# Shaping a helical minibinder for a DUF6036 protein

A surface that mixes charged side chains, small nonpolar patches and glycine-containing loops poses a chemical compromise. A binder must cover enough of it to exclude water, yet offer partners to the polar groups it buries. Here that surface belongs to a bacterial DUF6036 domain-containing protein, and the binder is an 81-residue design with three helices.

Target sequence: MTRSELEHVIRAAGAIAEDREIVVIGSQAVLGQYPEAPKALLASMEADVFPRNHPERADLIDGAIGEGSRFHEQFGYYAQGVGESTATLPAGWRERLVRVKNPNTGGIEGLCLEVHDLAISKYVAGREKDLAFTAALARHGLTRMGTLLERAAQTTLAPALRKPVKARISRDFA

Starting binder: DESNLSPEGRAEFDIIEALQEGGDPEHEQEREVKQLGRRAFNLYTKAKDAAGVNPKEAQWYLEKMIKTLEQLIEALKEAAQ

Predicted complex (target, then binder):
């Protein structure tokens, strides 16, 4: 997904949910902080979003601009309405959100995960595709190991996940 | 009420709504059934991928899948009438 395409999703999601603030999580949130993010980070055509002030309206987003919608057929990209509980995030993530607001967002404000909080959500999830994404972040110099370890320490994790998450982070900087 | 959109946001809403309605009305029910089925399958896949990794994420997608299947059942009942 390109930065311009993400801006369109923000505009469309805000319009459908009737919410001026759209939180962006998942891989394409990287475009908030890095509009020219390396192509290796941009393979997904899905933007994972929820309305900040009306999180219960996430289903409206799926119906109108989700996978298989006419929006998706017309433009080639789409939104997935998600819940806040679908991502495990460090304390303070809300204060670090990266704002995206310009003429292309049509009065809607995108609130994208800061890249270290985004990376933590992927290290916690730990799927092959998630760790490929975090490795690409590290390889392109977009994350720092010290910051990731601090954010992981500020994340509520099941005890069984503490060592695996730390090892995943360390592996990307070996 | 408190969800007033800007003029640009209202225009975008109208464009998306028109895009959804721009298809053949006779195939609108068939399209809805197909979209709901595809969405339910995608939600199942997301829940399966989250299982054993993030129970709250898996539960969120399962609950949405169940809701989507309920909508699909209603759409199929309407198509049968």
């Amino acid at each position: 997904m390109t930065r311009s395409e993400l801006e369109h999703v923000i505009r469309a999601a805000g319009a459908i949910a009737e919410d001026r603030e759209i939180v962006v999580i998942g891989s394409q949130a990287v475009l908030g902080q890095y509009p020219e993010a390396p192509k290796a980070l941009l393979a997904s055509m899905e933007a994972d979003v929820f309305p900040r002030n009306h999180p219960e309206r996430a289903d409206l987003i799926d119906g109108a601009i989700g996978e298989g919608s006419r929006f998706h057929e017309q433009f080639g990209y789409y939104a997935q309405g998600v819940g806040e509980s679908t991502a495990t995030l460090p304390a303070g993530w809300r204060e670090r959100l990266v704002r995206v607001k310009n003429p292309n967002t049509g009065g809607i404000e995108g609130l994208c995960l800061e890249v270290h909080d985004l990376a933590i959500s992927k290290y916690v999830a730990g799927r092959e595709k998630d760790l490929a994404f975090t490795a690409a972040l590290a390889r392109h110099g977009l994350t720092r190991m010290g910051t990731l370890l601090e954010r992981a320490a500020q994340t509520t994790l099941a005890p069984a996940l503490r060592k695996p998450v730390k090892a995943r982070i360390s592996r990307d900087f070996a | 009420d408190e969800s007033n959109l800007s003029p640009e946001g209202r225009a975008e809403f109208d464009i998306i709504e028109a895009l959804q309605e721009g298809g053949d009305p006779e195939h609108e029910q068939e399209r809805e059934v197909k979209q709901l089925g595809r969405r339910a399958f995608n939600l199942y896949t997301k829940a399966k991928d989250a299982a054993g990794v993030n129970p709250k994420e898996a539960q969120w997608y399962l609950e949405k899948m169940i809701k989507t299947l309920e909508q699909l059942i209603e759409a199929l009942k309407e198509a049968a009438q």

All structures and outcomes below are computed predictions, with no experiment behind them. Each variant is made from the baseline, the best design so far, and compared with it. Residues belong to the binder unless marked as the target's.

## 1. Leu5Arg and Glu12Val

With Leu5Arg in the opening loop and Glu12Val in helix 1, predicted affinity decreases. Leu5 originally rests against target Ala15 and Glu18, while Glu12 hydrogen-bonds to target His8 and forms a salt bridge with target Arg11. Neither replacement keeps a stable contact, and the binder shifts. Valine cannot make those polar bonds, though either mutation could be responsible. Both are discarded.

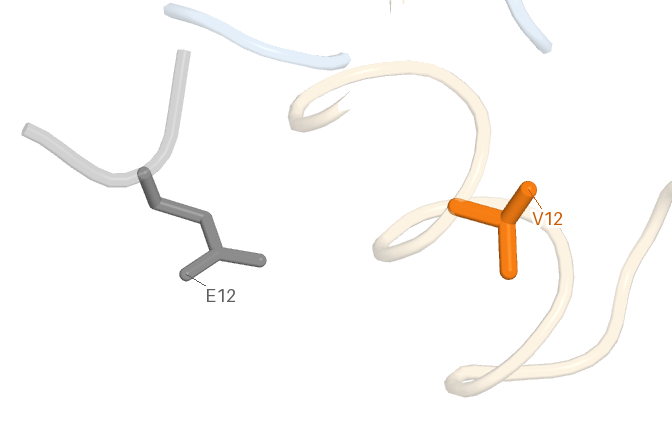
Glu12Val is shown with the old binder overlaid on the new pose, the old side chain gray and the new orange; target residues, blue in close-ups, are too distant to appear. The close-ups each come from a single predicted structure, whose polar contacts are dashed; a bond that most other predictions lack is treated as absent in the text.

## 2. Gly9Ala, Ile16Thr and Glu57Asp

Combining Gly9Ala and Ile16Thr in helix 1 with Glu57Asp in helix 3 gives a variant that scores far below the baseline. It cannot be placed reliably, so only the old contacts offer clues. Binder Ile16 occupies a nonpolar patch of target Ala12, Ile16 and Ile65, which may suit the smaller, polar threonine poorly. Alanine might also crowd target Ala15, and aspartate might fall short of target Arg127, the salt-bridge partner of Glu57. The baseline stands.

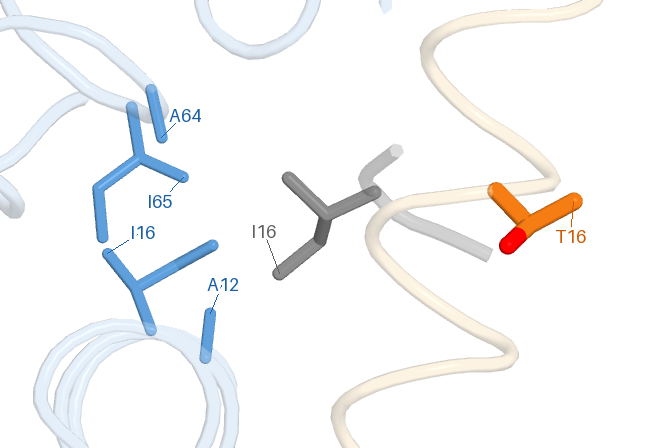
Ile16Thr is overlaid on the earlier pose beside target Ala12, Ile16, Ala64 and Ile65.

## 3. Leu19Pro, Asn42Asp, Asp49Leu and Tyr61Phe

Spread across all three helices, Leu19Pro, Asn42Asp, Asp49Leu and Tyr61Phe make binding far less likely, by the model, and are dropped. No dependable complex emerges. Proline probably distorts helix 1 where Leu19 meets target Arg70, Phe71 and Gln74, while Asp42 would confront target Glu67 with a negative charge in place of a hydrogen-bond donor. The four effects cannot be separated.

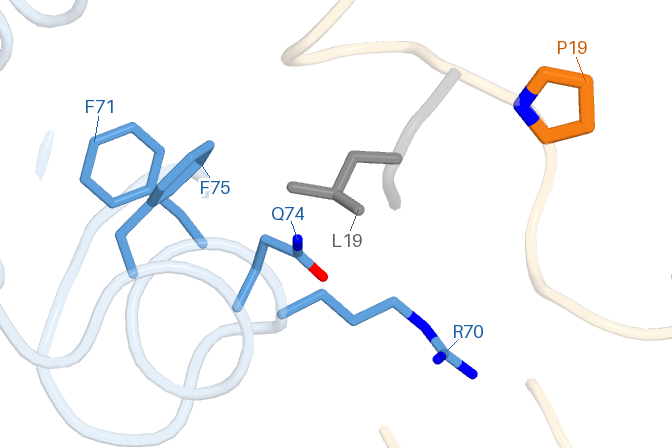
Leu19Pro is superimposed on the earlier pose near target Arg70, Phe71, Gln74 and Phe75.

## 4. Ser3Glu and Arg31Phe

Ser3Glu in the opening loop and Arg31Phe in helix 2 leave predicted affinity about unchanged. Phenylalanine removes a positive charge beside target Arg70 and lies against both that residue and target Glu73. Glu3 finds no lasting partner. The apparent relief of repulsion brings no clear benefit, and the starting design remains the baseline.

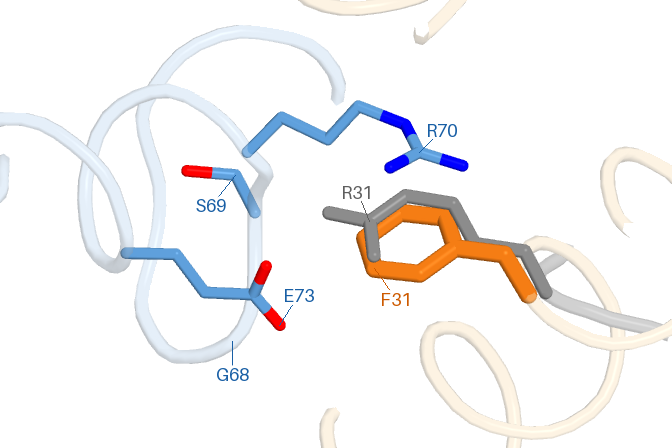
Arg31Phe appears with target Gly68, Ser69, Arg70 and Glu73.

## 5. Arg31Phe and Gln35Phe

When Arg31Phe is paired with Gln35Phe, one turn along helix 2, the variant scores above the baseline. Position 35 gives up a hydrogen bond to the backbone of target Gly63, and its new ring covers target Gly63, Gly68 and Ser69. Alongside it, Phe31 contacts target Ser69, Arg70 and Glu73.

Glycine leaves the backbone accessible to a flat ring, which plausibly explains a gain despite lost salt bridges to target Asp59 and Arg127. Comparison with variant 4 points to Phe35, alone or in cooperation with Phe31. Both mutations are carried forward.

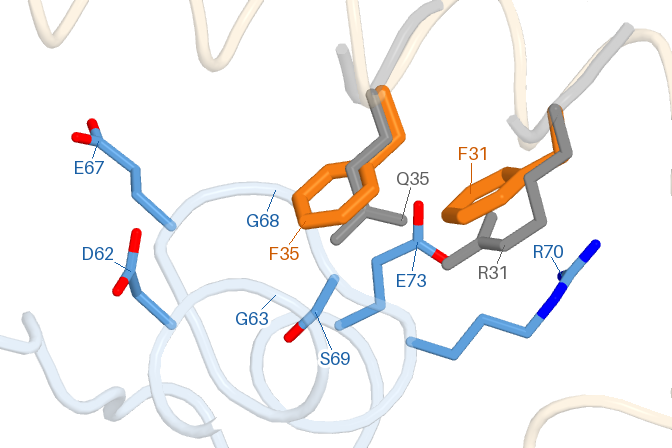
Gln35Phe and Arg31Phe are shown with target residues including Gly63, Gly68, Ser69, Arg70 and Glu73.

## 6. Glu2Leu, Gly22Ser, Trp60Phe and Lys64Arg

The loop mutations Glu2Leu and Gly22Ser join Trp60Phe and Lys64Arg in helix 3, and predicted affinity increases. Arg64 keeps lysine's contact with target Asp59, adding a salt bridge to target Asp62 and a hydrogen bond to the backbone of target Gly81. Its branched guanidinium group can serve several partners, which may account for the gain, although no mutation is isolated.

The smaller Phe60 retains target Val82, Gly83 and Thr86 but loses target Ala58 and Gly81. Ser22 only grazes target Arg70, and Leu2 has no consistent contact. All four enter the baseline.

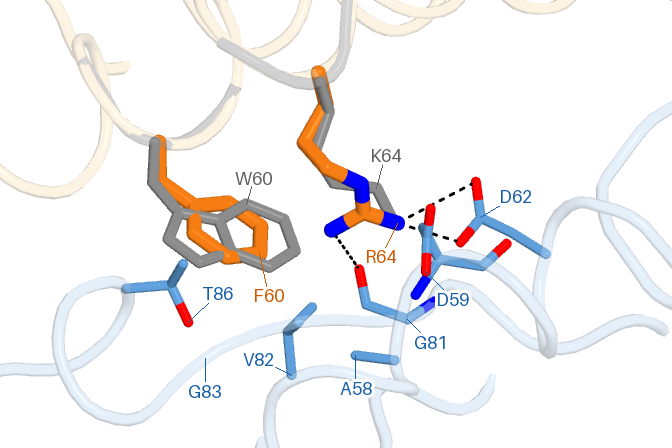
Trp60Phe and Lys64Arg are drawn with target residues including Asp59, Asp62, Gly81, Val82 and Thr86.

## 7. Phe31Tyr and Arg39Tyr

With Phe31Tyr and Arg39Tyr in helix 2, the design is far less likely to bind, by the model. Both tyrosines form hydrogen bonds, Tyr31 to the backbone of target Arg70 and Tyr39 to target Asp62. However, position 31 loses target Glu73, and position 39 loses its salt bridge to target Asp62 and its bond to the backbone of target Asp59. Neighboring Arg38 also parts from target Glu67. Neutral hydrogen bonds seem poor compensation for charge pairs here, and neither mutation is kept.

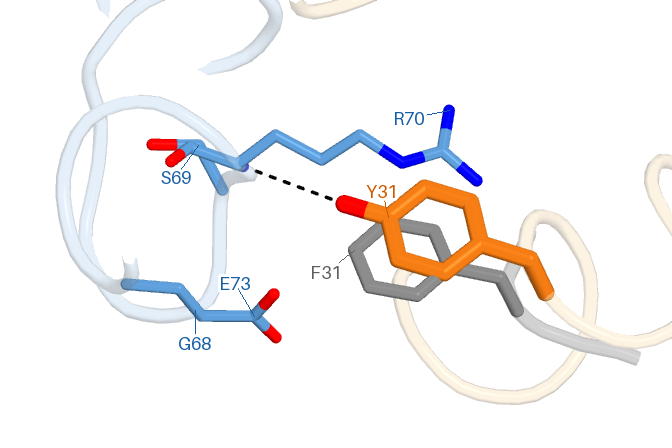
Phe31Tyr is shown beside target Gly68, Ser69, Arg70 and Glu73.

## 8. Phe13Leu, Glu28Asn and Tyr61Trp

Phe13Leu, Glu28Asn and Tyr61Trp, one in each helix, make binding more likely, by the model. Where Tyr61 meets only target Thr86, the larger tryptophan also reaches target Gln80 and Val82. Leu13 touches target Ile16 in addition to target Ala15, the partner of Phe13. Asn28 hydrogen-bonds to target Arg70, which Glu28 does not engage, and Ser22 now does likewise.

Broader packing and better polar pairing may both contribute, outweighing some lost contacts along helix 1. This variant becomes the baseline.

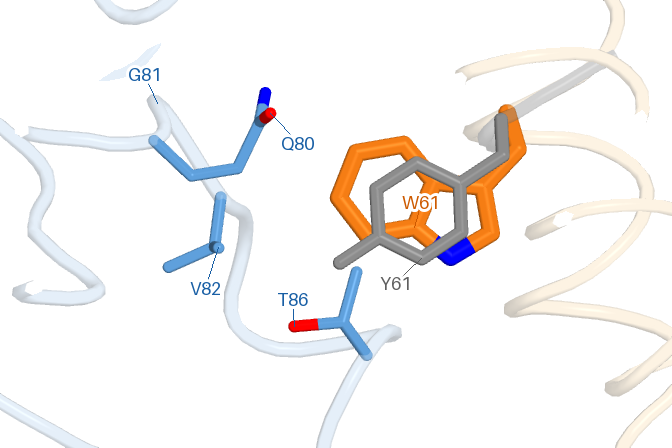
Tyr61Trp appears with target Gln80, Gly81, Val82 and Thr86.

## 9. Leu19Ile, Gln20Asn and Arg64Trp

Leu19Ile and Gln20Asn in helix 1, together with Arg64Trp in helix 3, sharply decrease predicted affinity. The binder has no trustworthy placement. Tryptophan would put a bulky, uncharged ring beside target Asp59, and isoleucine, branched close to the backbone, might disturb the contact of Leu19 with target Gln74. Gln20 has little contact to lose. The variant is set aside.

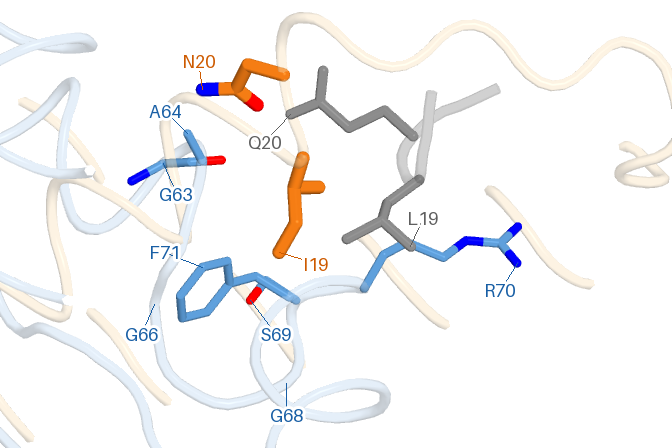
Leu19Ile and Gln20Asn are overlaid on the earlier pose near target residues including Ala64, Arg70 and Phe71.

## 10. Gln20Asn and Ile73Glu

A variant carrying Gln20Asn and the helix 3 mutation Ile73Glu scores about level with the baseline, which is retained. Asn20 still brushes target Arg70, and position 73 engages the target in neither form. This tolerance suggests that the loss in variant 9 arises from Leu19Ile, Arg64Trp or both.

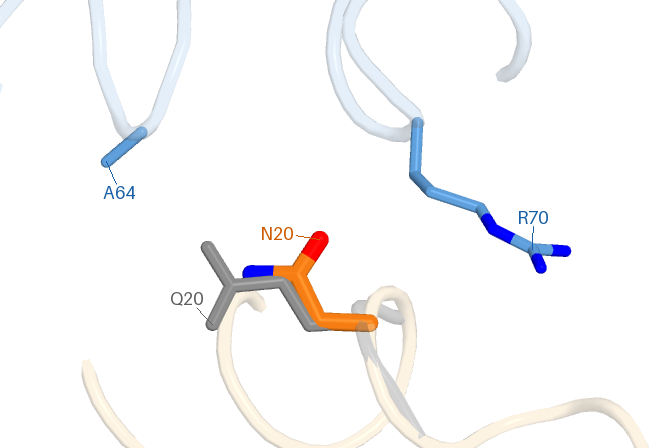
Gln20Asn is shown with target Ala64 and Arg70.

## 11. Glu12Ile, Ser22Thr, Phe31Leu and Arg39Ile

With Glu12Ile, Ser22Thr, Phe31Leu and Arg39Ile, spanning the first two helices and their connecting loop, predicted affinity decreases steeply. No convincing pose remains. Isoleucine cannot reproduce the salt bridges from Glu12 to target Arg11 or from Arg39 to target Asp62, a likely cost that agrees with variants 1 and 7. The other two mutations alter partners of target Arg70 and may add to it. None is adopted.

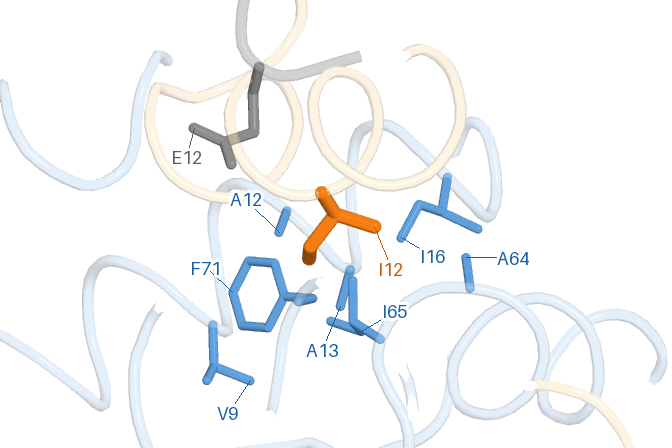
Glu12Ile is superimposed on the earlier pose with target residues including Val9, Ala12, Ile16 and Phe71.

## 12. Asn4Asp and Gln20Asn

Asn4Asp in the opening loop, combined with Gln20Asn, leaves the design about as likely to bind, by the model. Position 4 hydrogen-bonds to target Arg20 through its backbone, so the bond can survive a change of side chain. Asn20 again stays at the margin. The baseline is unchanged.

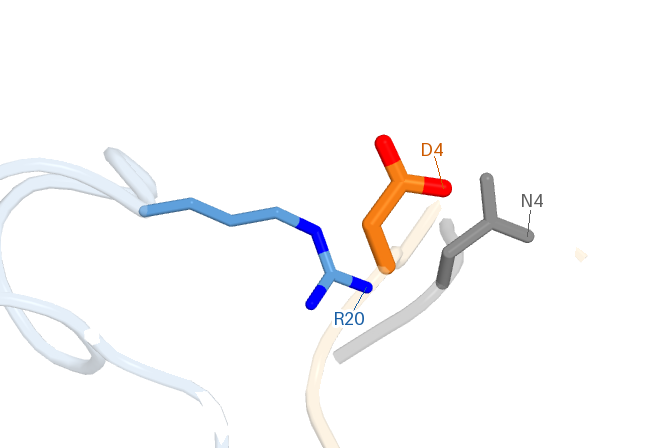
Asn4Asp is drawn beside target Arg20.

## 13. Asn42Lys, Ala50Leu, Val53Ala and Glu57Ala

Asn42Lys and Ala50Leu in helix 2, Val53Ala in the following loop and Glu57Ala in helix 3 together score far below the baseline. Lys42 replaces a hydrogen bond to target Glu67 with a salt bridge, and Leu50 stays out of contact. Meanwhile, Ala57 largely withdraws from target Thr86, Ala53 loses a faint contact with target Val124 and Ala125, and Asn54 no longer bonds to the backbone of target Ser85. Loosening this edge may outweigh the new charge pair. The variant is discarded.

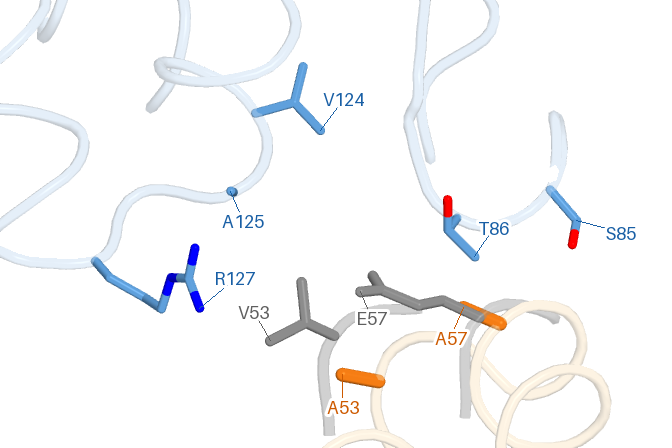
Glu57Ala and Val53Ala appear with target Ser85, Thr86, Val124, Ala125 and Arg127.

## 14. Asp1Gly and Ser3Glu

At the amino terminus, Asp1Gly and Ser3Glu make no appreciable difference to predicted affinity. Asp1 only skims target Glu18, and neither new residue settles against the target, so these side chains probably matter little. The baseline stands.

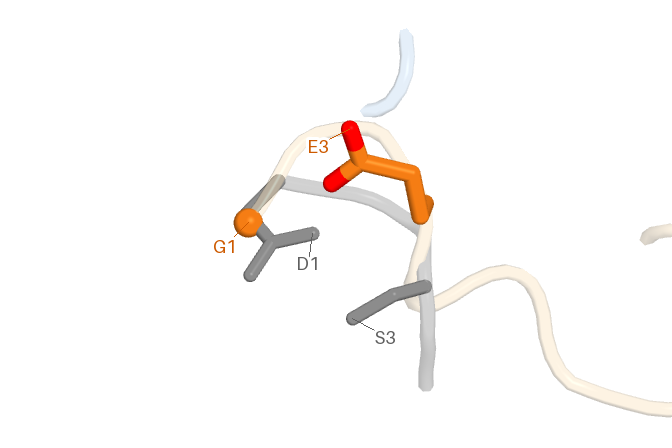
Asp1Gly and Ser3Glu are shown with no target residue near enough to draw.

## 15. Phe31Tyr and Arg39Ala

Phe31Tyr and Arg39Ala in helix 2 make binding much less likely, by the model, and are not kept. The complex cannot be modelled with confidence. Alanine cannot replace the bonds from Arg39 to target Asp59 and Asp62, and a hydroxyl on ring 31 may disturb its fit near target Arg70. Every variant lacking Arg39 fares much worse, but each also changes Phe31, so their contributions remain entangled.

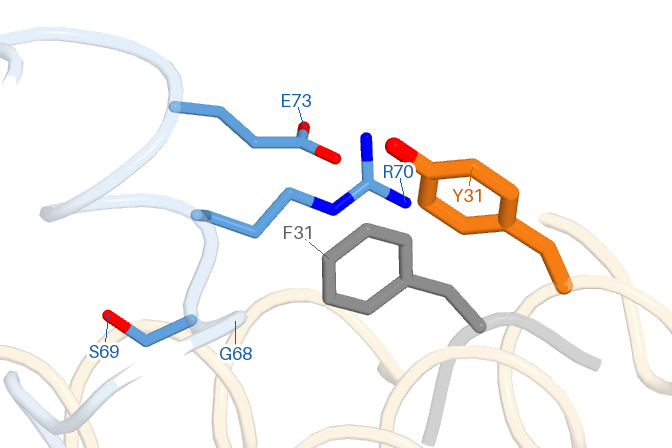
Phe31Tyr is overlaid on the earlier pose beside target Gly68, Ser69, Arg70 and Glu73.

## The resulting design and the target's preferences

The best design is variant 8, which scores far above the start and has a confidently predicted interface. It carries Glu2Leu, Phe13Leu, Gly22Ser, Glu28Asn, Arg31Phe, Gln35Phe, Trp60Phe, Tyr61Trp and Lys64Arg.

Final binder: DLSNLSPEGRAELDIIEALQESGDPEHNQEFEVKFLGRRAFNLYTKAKDAAGVNPKEAQFWLERMIKTLEQLIEALKEAAQ

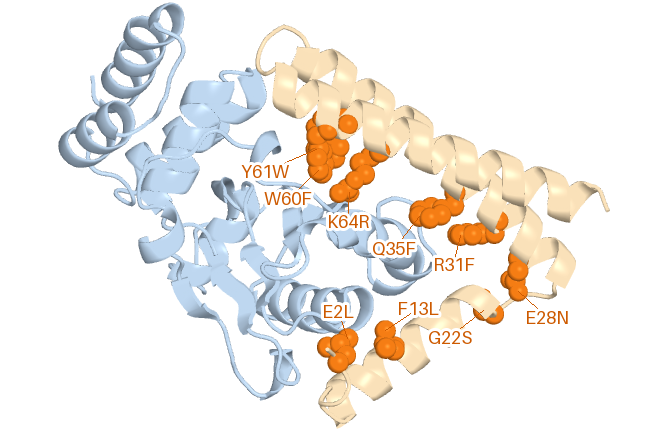
The final complex shows the target in pale blue and the binder in pale orange, with mutated side chains as orange spheres.

The predictions favor nonpolar packing in three regions. Leu13 and Ile16 cover the patch around target Ala15, Ile16 and Ile65. Phe31 and Phe35 lie across the target's stretch from Gly63 to Glu73, and aromatic Phe60 and Trp61 meet target Val82 and Thr86.

Around these regions, they favor matched polar groups: acidic Glu12 for target His8 and Arg11, basic Arg39, Arg64 and Lys67 for target Asp59 and Asp62, and neutral Ser22 and Asn28 for target Arg70. Positions 1, 3, 4, 20 and 73 tolerate the replacements tried.

Because the mutations come in groups, the cautions are inferences. The predictions argue against removing the charges at 12, 39 or 64, replacing Phe31 with tyrosine or leucine, shortening Glu57, making position 16 polar, or placing proline in helix 1.